Engineer: The target is flavodoxin from Porcincola intestinalis, and the chain used here may be one domain of it. Target sequence: MHGLWEKDLTEPEKAPTKVLVSYFSTDGGTKQVAETVAEVTGGDLFEIAPKVPYTDDDLDWTDRSSRSNQEMHDDSARPELAKSLEDAGKYDIIFVGFPIWWGMTPKAVFTFFDGLDLGGKTIIPFCTSGGSKASMVDKDFDQNVKGAAKILPANLLNGKPDKEEIEKWVRGLGL
The binder is a 66-residue minibinder. Starting design: QISPEERKMLEELKSEMSDLHFEAIDIAKELEKSNNEVVKENAKQLKYELKDFYLSFLETISDLMN

Structure prediction before any mutation:
Amino acid sequence: MHGLWEKDLTEPEKAPTKVLVSYFSTDGGTKQVAETVAEVTGGDLFEIAPKVPYTDDDLDWTDRSSRSNQEMHDDSARPELAKSLEDAGKYDIIFVGFPIWWGMTPKAVFTFFDGLDLGGKTIIPFCTSGGSKASMVDKDFDQNVKGAAKILPANLLNGKPDKEEIEKWVRGLGL
Amino acid sequence: QISPEERKMLEELKSEMSDLHFEAIDIAKELEKSNNEVVKENAKQLKYELKDFYLSFLETISDLMN
């Protein structure tokens, strides 16, 4: 049982891993985390931007008719995006950051993934909240994001994580 | 794991609970308009308690369906 020599000999040297750090953000909180992840990984940033920005009324969770509530209560909702990711094929790893809506993922994130060929890629979700649960995010991704080689469990980043917390998490992934 | 009939029952329950949740939220929002500060503050708290309950319900439904 000689794990050391197996580790030393398991893989030949490969081209550098290409990292994308994608994010959906409404108030800038998720954007700030994504910027730190990109700094730590050397990854490219990409904003998942809805074609029509959300207004404060669109984000009112207490209003049944708000755009966000309508979207989150419609499993098939796919809000249109302002732009597409070009040359997605070069990335091996896609981080994806978003605020938690109703314990799940905002549907614009799924619009983004619907437009991509995810073959061979590892997806690393992270979510931000003011203290809300993220318990349904992993199942939500499994239902809505197809074709990836691997989807890691989402990392819940409550509050305002500092750079050291983000660095520790990212380095712990062993990328 | 669950049957098609069980899935249909859970989808119906989920729909009914969503309707009830937003009806309850609407009542709490009307109470927030009160001139009575105790009623107003309790109504604000009621909104968050309703949200927490509904989230817990959705988590249980998700577990049963998957």
How does that starting design sit?

Analyst: It lays two helices across the target. On helix 1, the binder's Phe22 rests against target Arg64, Asn69 and His73, while Ile25 and Lys29 meet target Thr62. On helix 2, the binder's Tyr48, Lys51, Tyr54 and Leu55 cover the target's Trp61 and Trp102 between them. Further along, Leu58, Glu59 and Ser62 reach target Met136, and the binder's Asp63 forms a salt bridge with target Lys139. The structures are models and the binding effects are predictions scored from them; nothing here is measured.

Engineer: The first candidate is S62M, near the end of helix 2. It swaps a small polar side chain for a long nonpolar one. What happens?

Analyst: The edit is computed to be favorable, and the candidate becomes the incumbent. Ser62 touches only target Met136. Met62 keeps that contact and adds target Met104, Lys139 and Asp140. The likely reason is size: a longer nonpolar side chain can cover more of this surface.

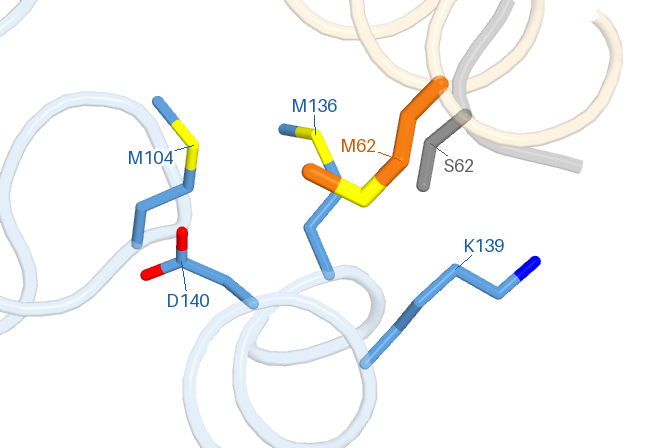
Close-up of S62M, with the old side chain in gray, the new one in orange, and the target's Met104, Met136, Lys139 and Asp140 in blue. Each close-up shows one of several predicted models, with close polar atoms joined by dashes; the discussion ignores those that don't recur across predictions.

Engineer: Next, two edits on helix 1: K14V, which removes a positive charge, and F22Y, which adds a hydroxyl to an aromatic ring. Does the pair help?

Analyst: No, it ranks lower, and the incumbent stays. Lys14 makes only slight contact with target Asp75, and Val14 makes none that lasts. Tyr22 gains a hydrogen bond to target Asn69 and still lies against Arg64, but it leaves target His73. The binder's Tyr54 also loses its hydrogen bond and its contact with His73. Perhaps one new hydrogen bond does not repay those losses, though the pair cannot be separated.

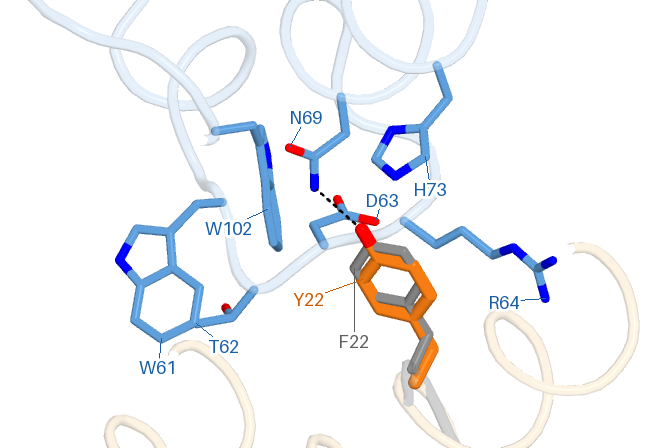
Close-up of F22Y beside the target's Trp61, Thr62, Asp63, Arg64, Asn69, His73 and Trp102.

Engineer: The next candidate pairs I25A, in the middle of helix 1, with K51M on helix 2. One side chain shrinks and the other loses its charge. Which way does it go?

Analyst: Predicted binding is much weaker, so the incumbent holds. Ile25 sits firmly against target Thr62, whereas Ala25 only grazes it. Lys51 spans target Trp61 and Trp102, and Met51 keeps just Trp102. Lost contact area is a plausible cause, but how the two edits share the blame is unknown.

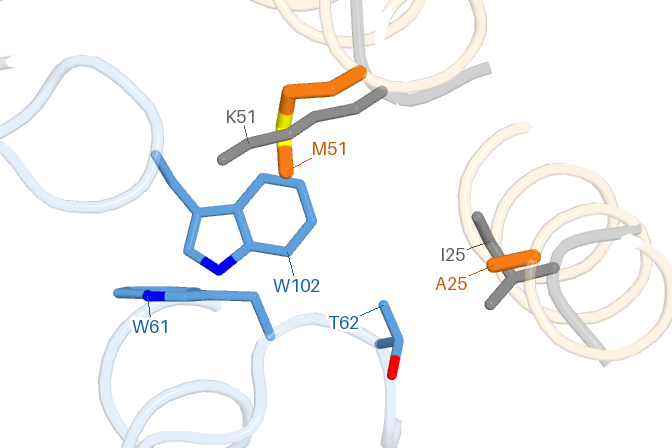
Close-up of K51M and I25A, with the target's Thr62, Trp61 and Trp102.

Engineer: Now a single edit, E59A on helix 2, which cuts an acidic side chain back to a methyl group. Does the interface notice?

Analyst: Hardly: it is predicted to be tolerated, ranking about level with the incumbent, which is kept. Glu59 has a hydrogen bond to target Ser135 and rests on target Met136. Ala59 gives up the first and keeps the second. In this version of the design, that hydrogen bond seems to contribute little.

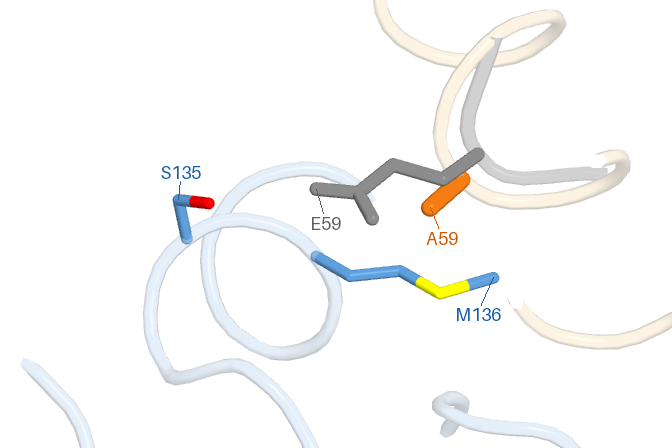
Close-up of E59A, with the target's Ser135 and Met136.

Engineer: Another pair: D26H on helix 1, and L58V on helix 2, which trims one nonpolar side chain to a smaller one. Is that a mild change?

Analyst: Not by the model, which computes it to be strongly unfavorable. The incumbent remains. Asp26 only brushes target Thr62, and His26 has no steady contact. Leu58 and Val58 both lie against target Met136. Contacts this similar don't explain so large a drop, and the two edits can't be told apart.

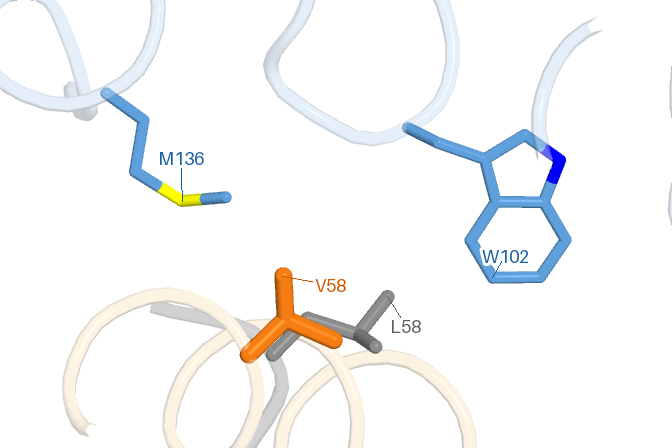
Close-up of L58V, with the target's Trp102 and Met136.

Engineer: The next candidate returns to position 25 with I25M and adds L55I on helix 2. Both swap one nonpolar side chain for another. Any effect?

Analyst: The pair is predicted to be advantageous, and it becomes the new incumbent. Ile25 touches target Thr62; Met25 keeps that and also reaches target Trp61. At position 55, leucine and isoleucine both cover target Trp102. The longer methionine side chain may be what helps, but the edits arrive together, so neither can claim the gain.

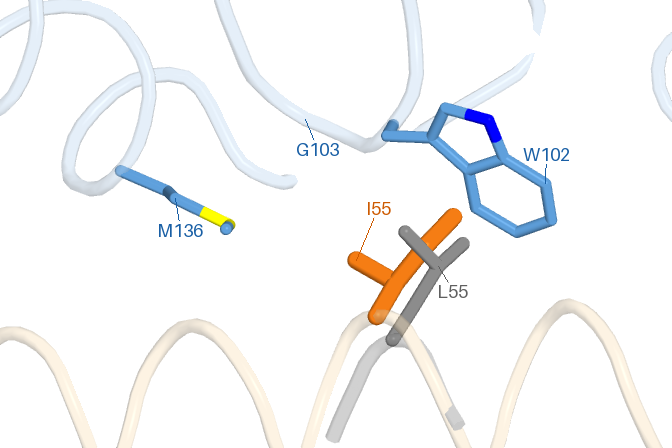
Close-up of L55I, with the target's Trp102, Gly103 and Met136.

Engineer: Four edits now: I2V near the start of the chain, S18F on helix 1, N36S in the loop between the helices, and Y54K on helix 2. What does the combination do?

Analyst: It is more likely to bind, by the model, and all four edits are carried forward. Positions 2 and 36 have no steady target contact before or after. Ser18 barely meets target Arg64 and His73, while Phe18 lies squarely against both. Tyr54 gives up its hydrogen bond and contact with His73, and Lys54 keeps only target Trp102. The larger aromatic surface at 18 is a reasonable explanation, but no candidate tests it alone.

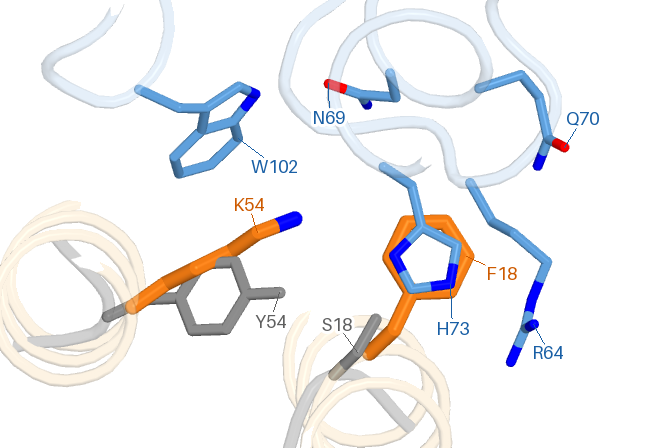
Close-up of S18F and Y54K, with the target's Arg64, Asn69, Gln70, His73 and Trp102.

Engineer: Back to position 14, this time alone: K14M, a charged side chain for a nonpolar one of similar length. How does it fare?

Analyst: It ranks far lower, and the incumbent stays. In the incumbent, Lys14 forms a salt bridge with target Asp75, and Met14 has no steady contact at all. Elsewhere, the binder's Glu59 loses a salt bridge with target Lys133, and Ile55 leaves target Met136. Losing a positive charge that faces an acidic residue is the likeliest reason.

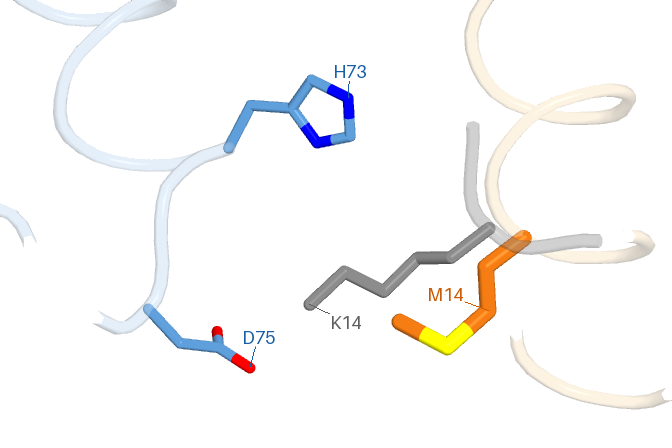
Close-up of K14M, with the target's His73 and Asp75.

Engineer: Position 59 again, with E59L. The alanine there changed little. Does a larger nonpolar side chain do better?

Analyst: It is computed to be unfavorable, so Glu59 stays. The setting has changed since the alanine edit: in the current incumbent, Glu59 forms salt bridges with target Lys133 and Lys139. Leu59 keeps the contact with target Met136 but neither salt bridge, and the binder's Phe18 also loses target Arg64. An uncharged side chain cannot pair with those lysines, which probably accounts for the drop.

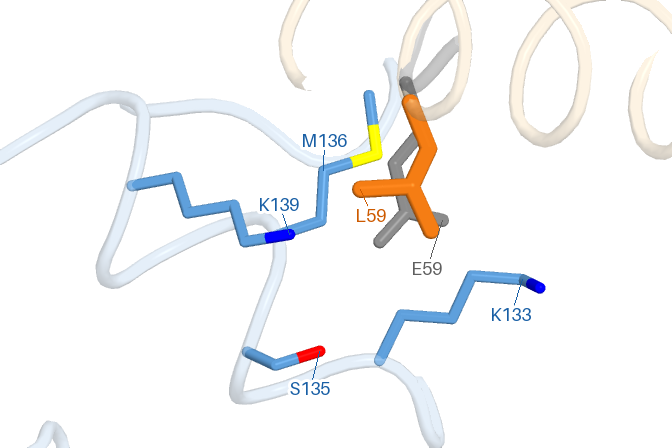
Close-up of E59L, with the target's Lys133, Ser135, Met136 and Lys139.

Engineer: Four edits together: K14R, D19K and F22L on helix 1, and L58I on helix 2. One keeps its charge, one reverses it, and two alter nonpolar side chains. What comes out?

Analyst: Predicted binding is much weaker, and the incumbent is unchanged. The model cannot place this candidate on the target with any confidence, so there are no new contacts to read. In the incumbent, Asp19 has a salt bridge with target Arg64, as well as a hydrogen bond to it from its own backbone. A lysine there would set like charges against each other, which may contribute, but four edits at once leave the cause open.

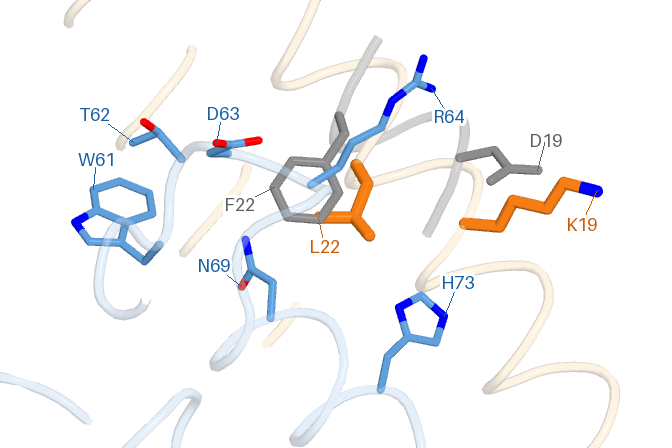
Close-up of F22L and D19K, with the target's Trp61, Thr62, Asp63, Arg64, Asn69 and His73.

Engineer: A single edit on helix 1: K29M. The length is similar and the charge is gone. Does it matter?

Analyst: It does; the candidate ranks lower and is not carried forward. Lys29 hydrogen-bonds to target Thr62, including its backbone, and also rests against it. Met29 keeps only the resting contact. The lost hydrogen bonds are the probable cause, since methionine's side chain has no charged amine to replace them.

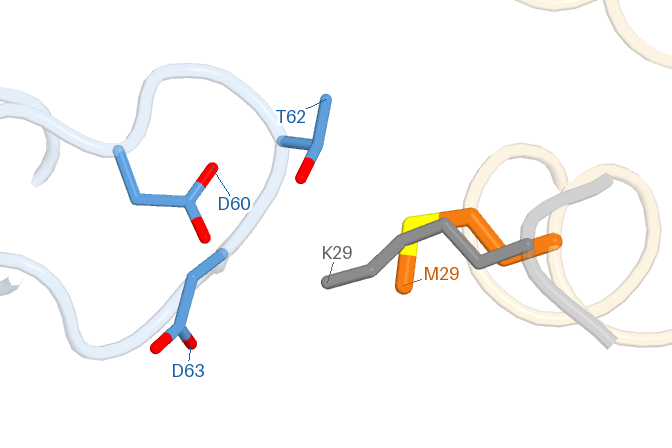
Close-up of K29M, with the target's Asp60, Thr62 and Asp63.

Engineer: Next, F22W on helix 1 comes with K54V, I55M and D63Q on helix 2. Is a bigger aromatic at 22 welcome in that company?

Analyst: The set is predicted to be strongly damaging, and the incumbent stands. Phe22 touches target Thr62, Asp63, Arg64 and Asn69; Trp22 keeps only Arg64 and picks up Trp102. Val54 and Met55 hold the contacts of the residues they replace. Gln63 loses the salt bridge with target Lys139, and the binder's Lys14 loses its own with target Asp75. Two missing charge pairs may explain much of this, but no single edit can be blamed.

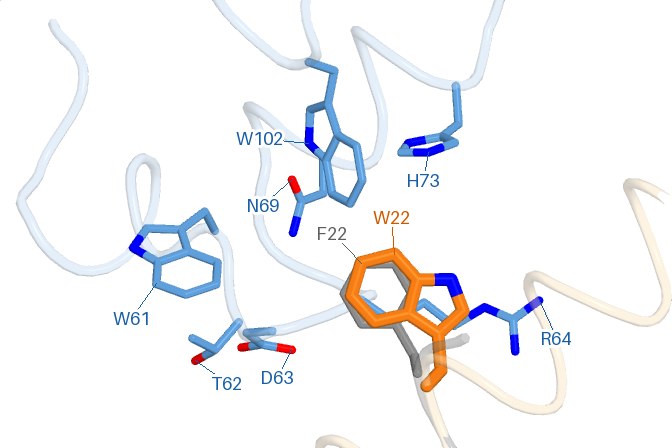
Close-up of F22W, with the target's Trp61, Thr62, Asp63, Arg64, Asn69, His73 and Trp102.

Engineer: The next candidate has F18E and M25L, both on helix 1. Glutamate could pair with the target's Arg64. Does that pay?

Analyst: Apparently not enough: the candidate is less likely to bind, by the model, and the incumbent stays. Glu18 does form a salt bridge with target Arg64 and still touches His73. Leu25 keeps Met25's contacts with target Trp61 and Thr62. The binder's Phe22, however, drops Thr62 and Asp63 while gaining His73. The new charge pair may not make up for the lost aromatic surface, though M25L could also play a part.

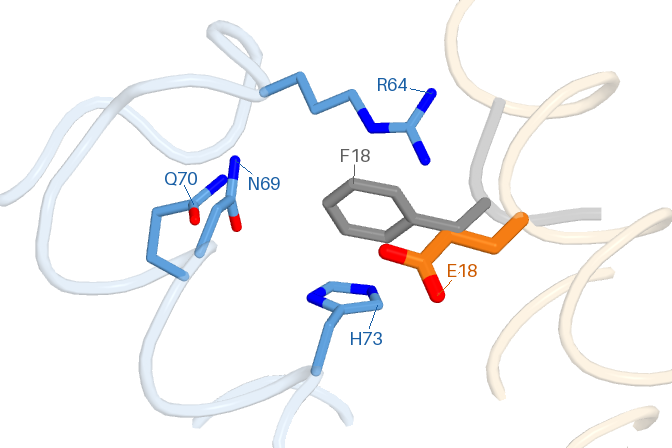
Close-up of F18E, with the target's Arg64, Asn69, Gln70 and His73.

Engineer: Now K47L, alone, early in helix 2. Is there much to lose there?

Analyst: More than the contacts suggest, since it ranks lower and is dropped. Lys47 makes only slight contact with target Trp61 and Thr62, and Leu47 only slight contact with Trp61. Differences that small do not explain the result.

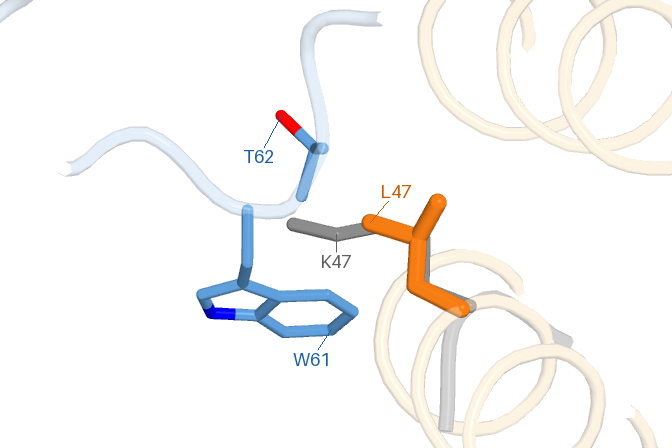
Close-up of K47L, with the target's Trp61 and Thr62.

Engineer: Position 62 returns with M62Y, an aromatic ring in place of the flexible methionine. Better or worse?

Analyst: Worse: predicted binding is weaker, and Met62 is kept. Tyr62 holds on to target Met136 and Lys139 and gains Gln143, but gives up Met104 and Asp140. Around it, the binder's Ser56 gains a hydrogen bond to target Lys133, while Glu59 loses its salt bridge with that same lysine. A rigid ring may simply suit this surface less well than a flexible chain.

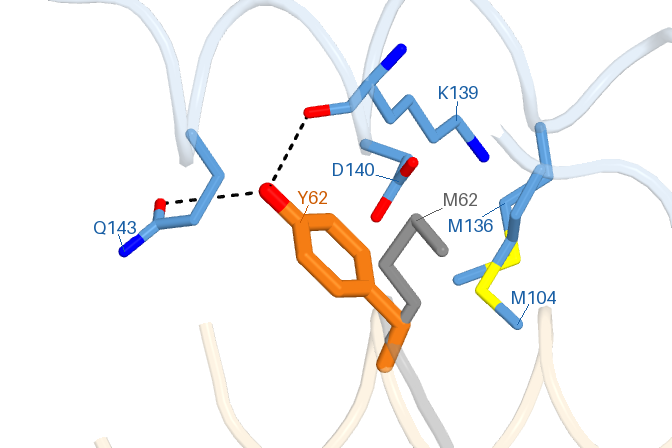
Close-up of M62Y, with the target's Met104, Met136, Lys139, Asp140 and Gln143.

Engineer: Two edits again: E11Q on helix 1, which removes a negative charge, and E59F on helix 2, which puts an aromatic ring at 59. Do they balance out?

Analyst: They do not; the pair is computed to be unfavorable, and the incumbent remains. Glu11 sits near target Asp75, like charge beside like, and Gln11 eases that while touching Asp75 only slightly. Phe59 keeps target Met136 but loses the salt bridges with Lys133 and Lys139. Those losses probably outweigh any relief at position 11.

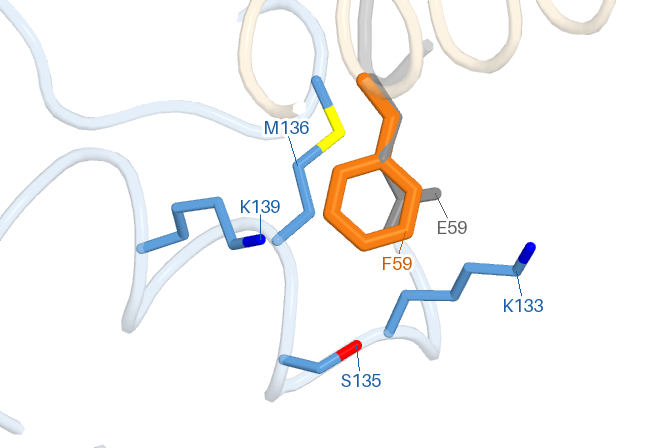
Close-up of E59F, made together with E11Q, with the target's Lys133, Ser135, Met136 and Lys139.

Engineer: E59F comes back with a different partner, N66S, at the end of the chain. Does the company change the verdict?

Analyst: No, this candidate also ranks lower, and neither edit is kept. Here Phe59 lies against target Ser135, Met136 and Lys139, a broader contact than in the previous candidate, yet both salt bridges are still gone. Position 66 only skims target Gln143 with either residue. The missing negative charge at 59 is again the likely reason.

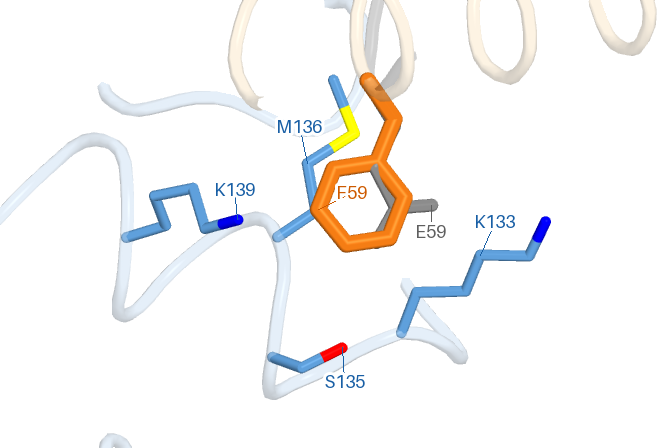
Close-up of E59F, made together with N66S, with the target's Lys133, Ser135, Met136 and Lys139.

Engineer: One more pair on helix 1: F18L and F22Y. One loses its ring, and the other gains a hydroxyl. What does the model say?

Analyst: Predicted binding is much weaker, and the incumbent is retained. Leu18 keeps target His73 but loses Arg64. Tyr22 gains a hydrogen bond to target Asn69 and keeps Arg64, but leaves Thr62 and Asp63. The binder's His21 also loses target Trp102, and Ile55 loses Met136. Reduced contact across helix 1 fits the drop, without showing which edit matters more.

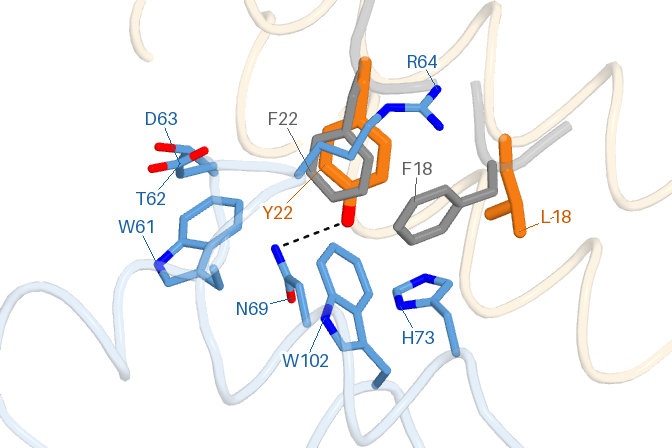
Close-up of F22Y and F18L, with the target's Trp61, Thr62, Asp63, Arg64, Asn69, His73 and Trp102.

Engineer: So which design stands at the end?

Analyst: The incumbent set by the four-edit candidate with S18F and Y54K. It differs from the start by I2V, S18F, I25M, N36S, Y54K, L55I and S62M, and it ranks far higher than the starting design.
Final design: QVSPEERKMLEELKSEMFDLHFEAMDIAKELEKSNSEVVKENAKQLKYELKDFKISFLETIMDLMN

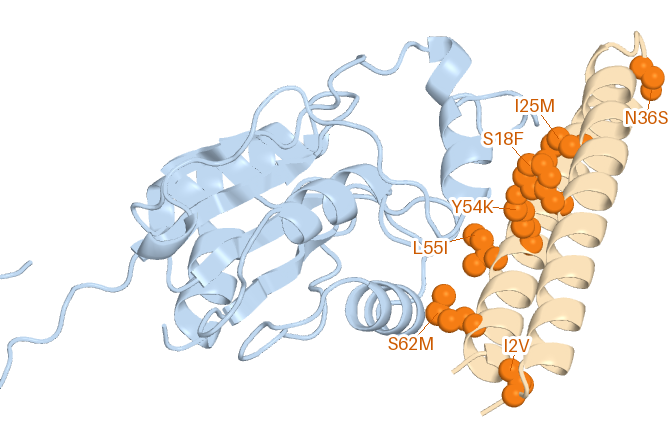
The whole final complex, with the target in pale blue, the binder in pale orange, and the side chains that differ from the start as orange spheres.

Engineer: What does this target want from a binder?

Analyst: The predictions favor nonpolar surface framed by well-placed charges. On helix 1, they favor phenylalanine at 18 and 22, against target Arg64 and its neighbors. Every replacement of either ranks lower, though always alongside other edits. Position 25 favors a long nonpolar side chain over target Trp61 and Thr62: methionine appears in a gain, alanine in a large loss, both in pairs.

On helix 2, Tyr48, Lys51, Lys54 and Ile55 cover the target's two tryptophans, and position 62 favors methionine. That last lesson is among the firmest, because S62M and M62Y are each tried alone.

The charges need to match their partners. Lysine at 14 faces target Asp75, and lysine at 29 hydrogen-bonds to target Thr62; replacing either with methionine alone is predicted to hurt. Glutamate at 59 matters once it pairs with target Lys133 and Lys139, although alanine was tolerated before those pairs formed. Asp19 and Asp63 pair with target Arg64 and Lys139, but they are tested only within larger sets.

What to avoid, then, is removing a charge that already has a partner, shrinking the nonpolar contacts, or assuming that one new hydrogen bond or salt bridge will repay lost packing. Some caution belongs here too: K47L and the D26H and L58V pair rank lower for reasons the contacts do not show.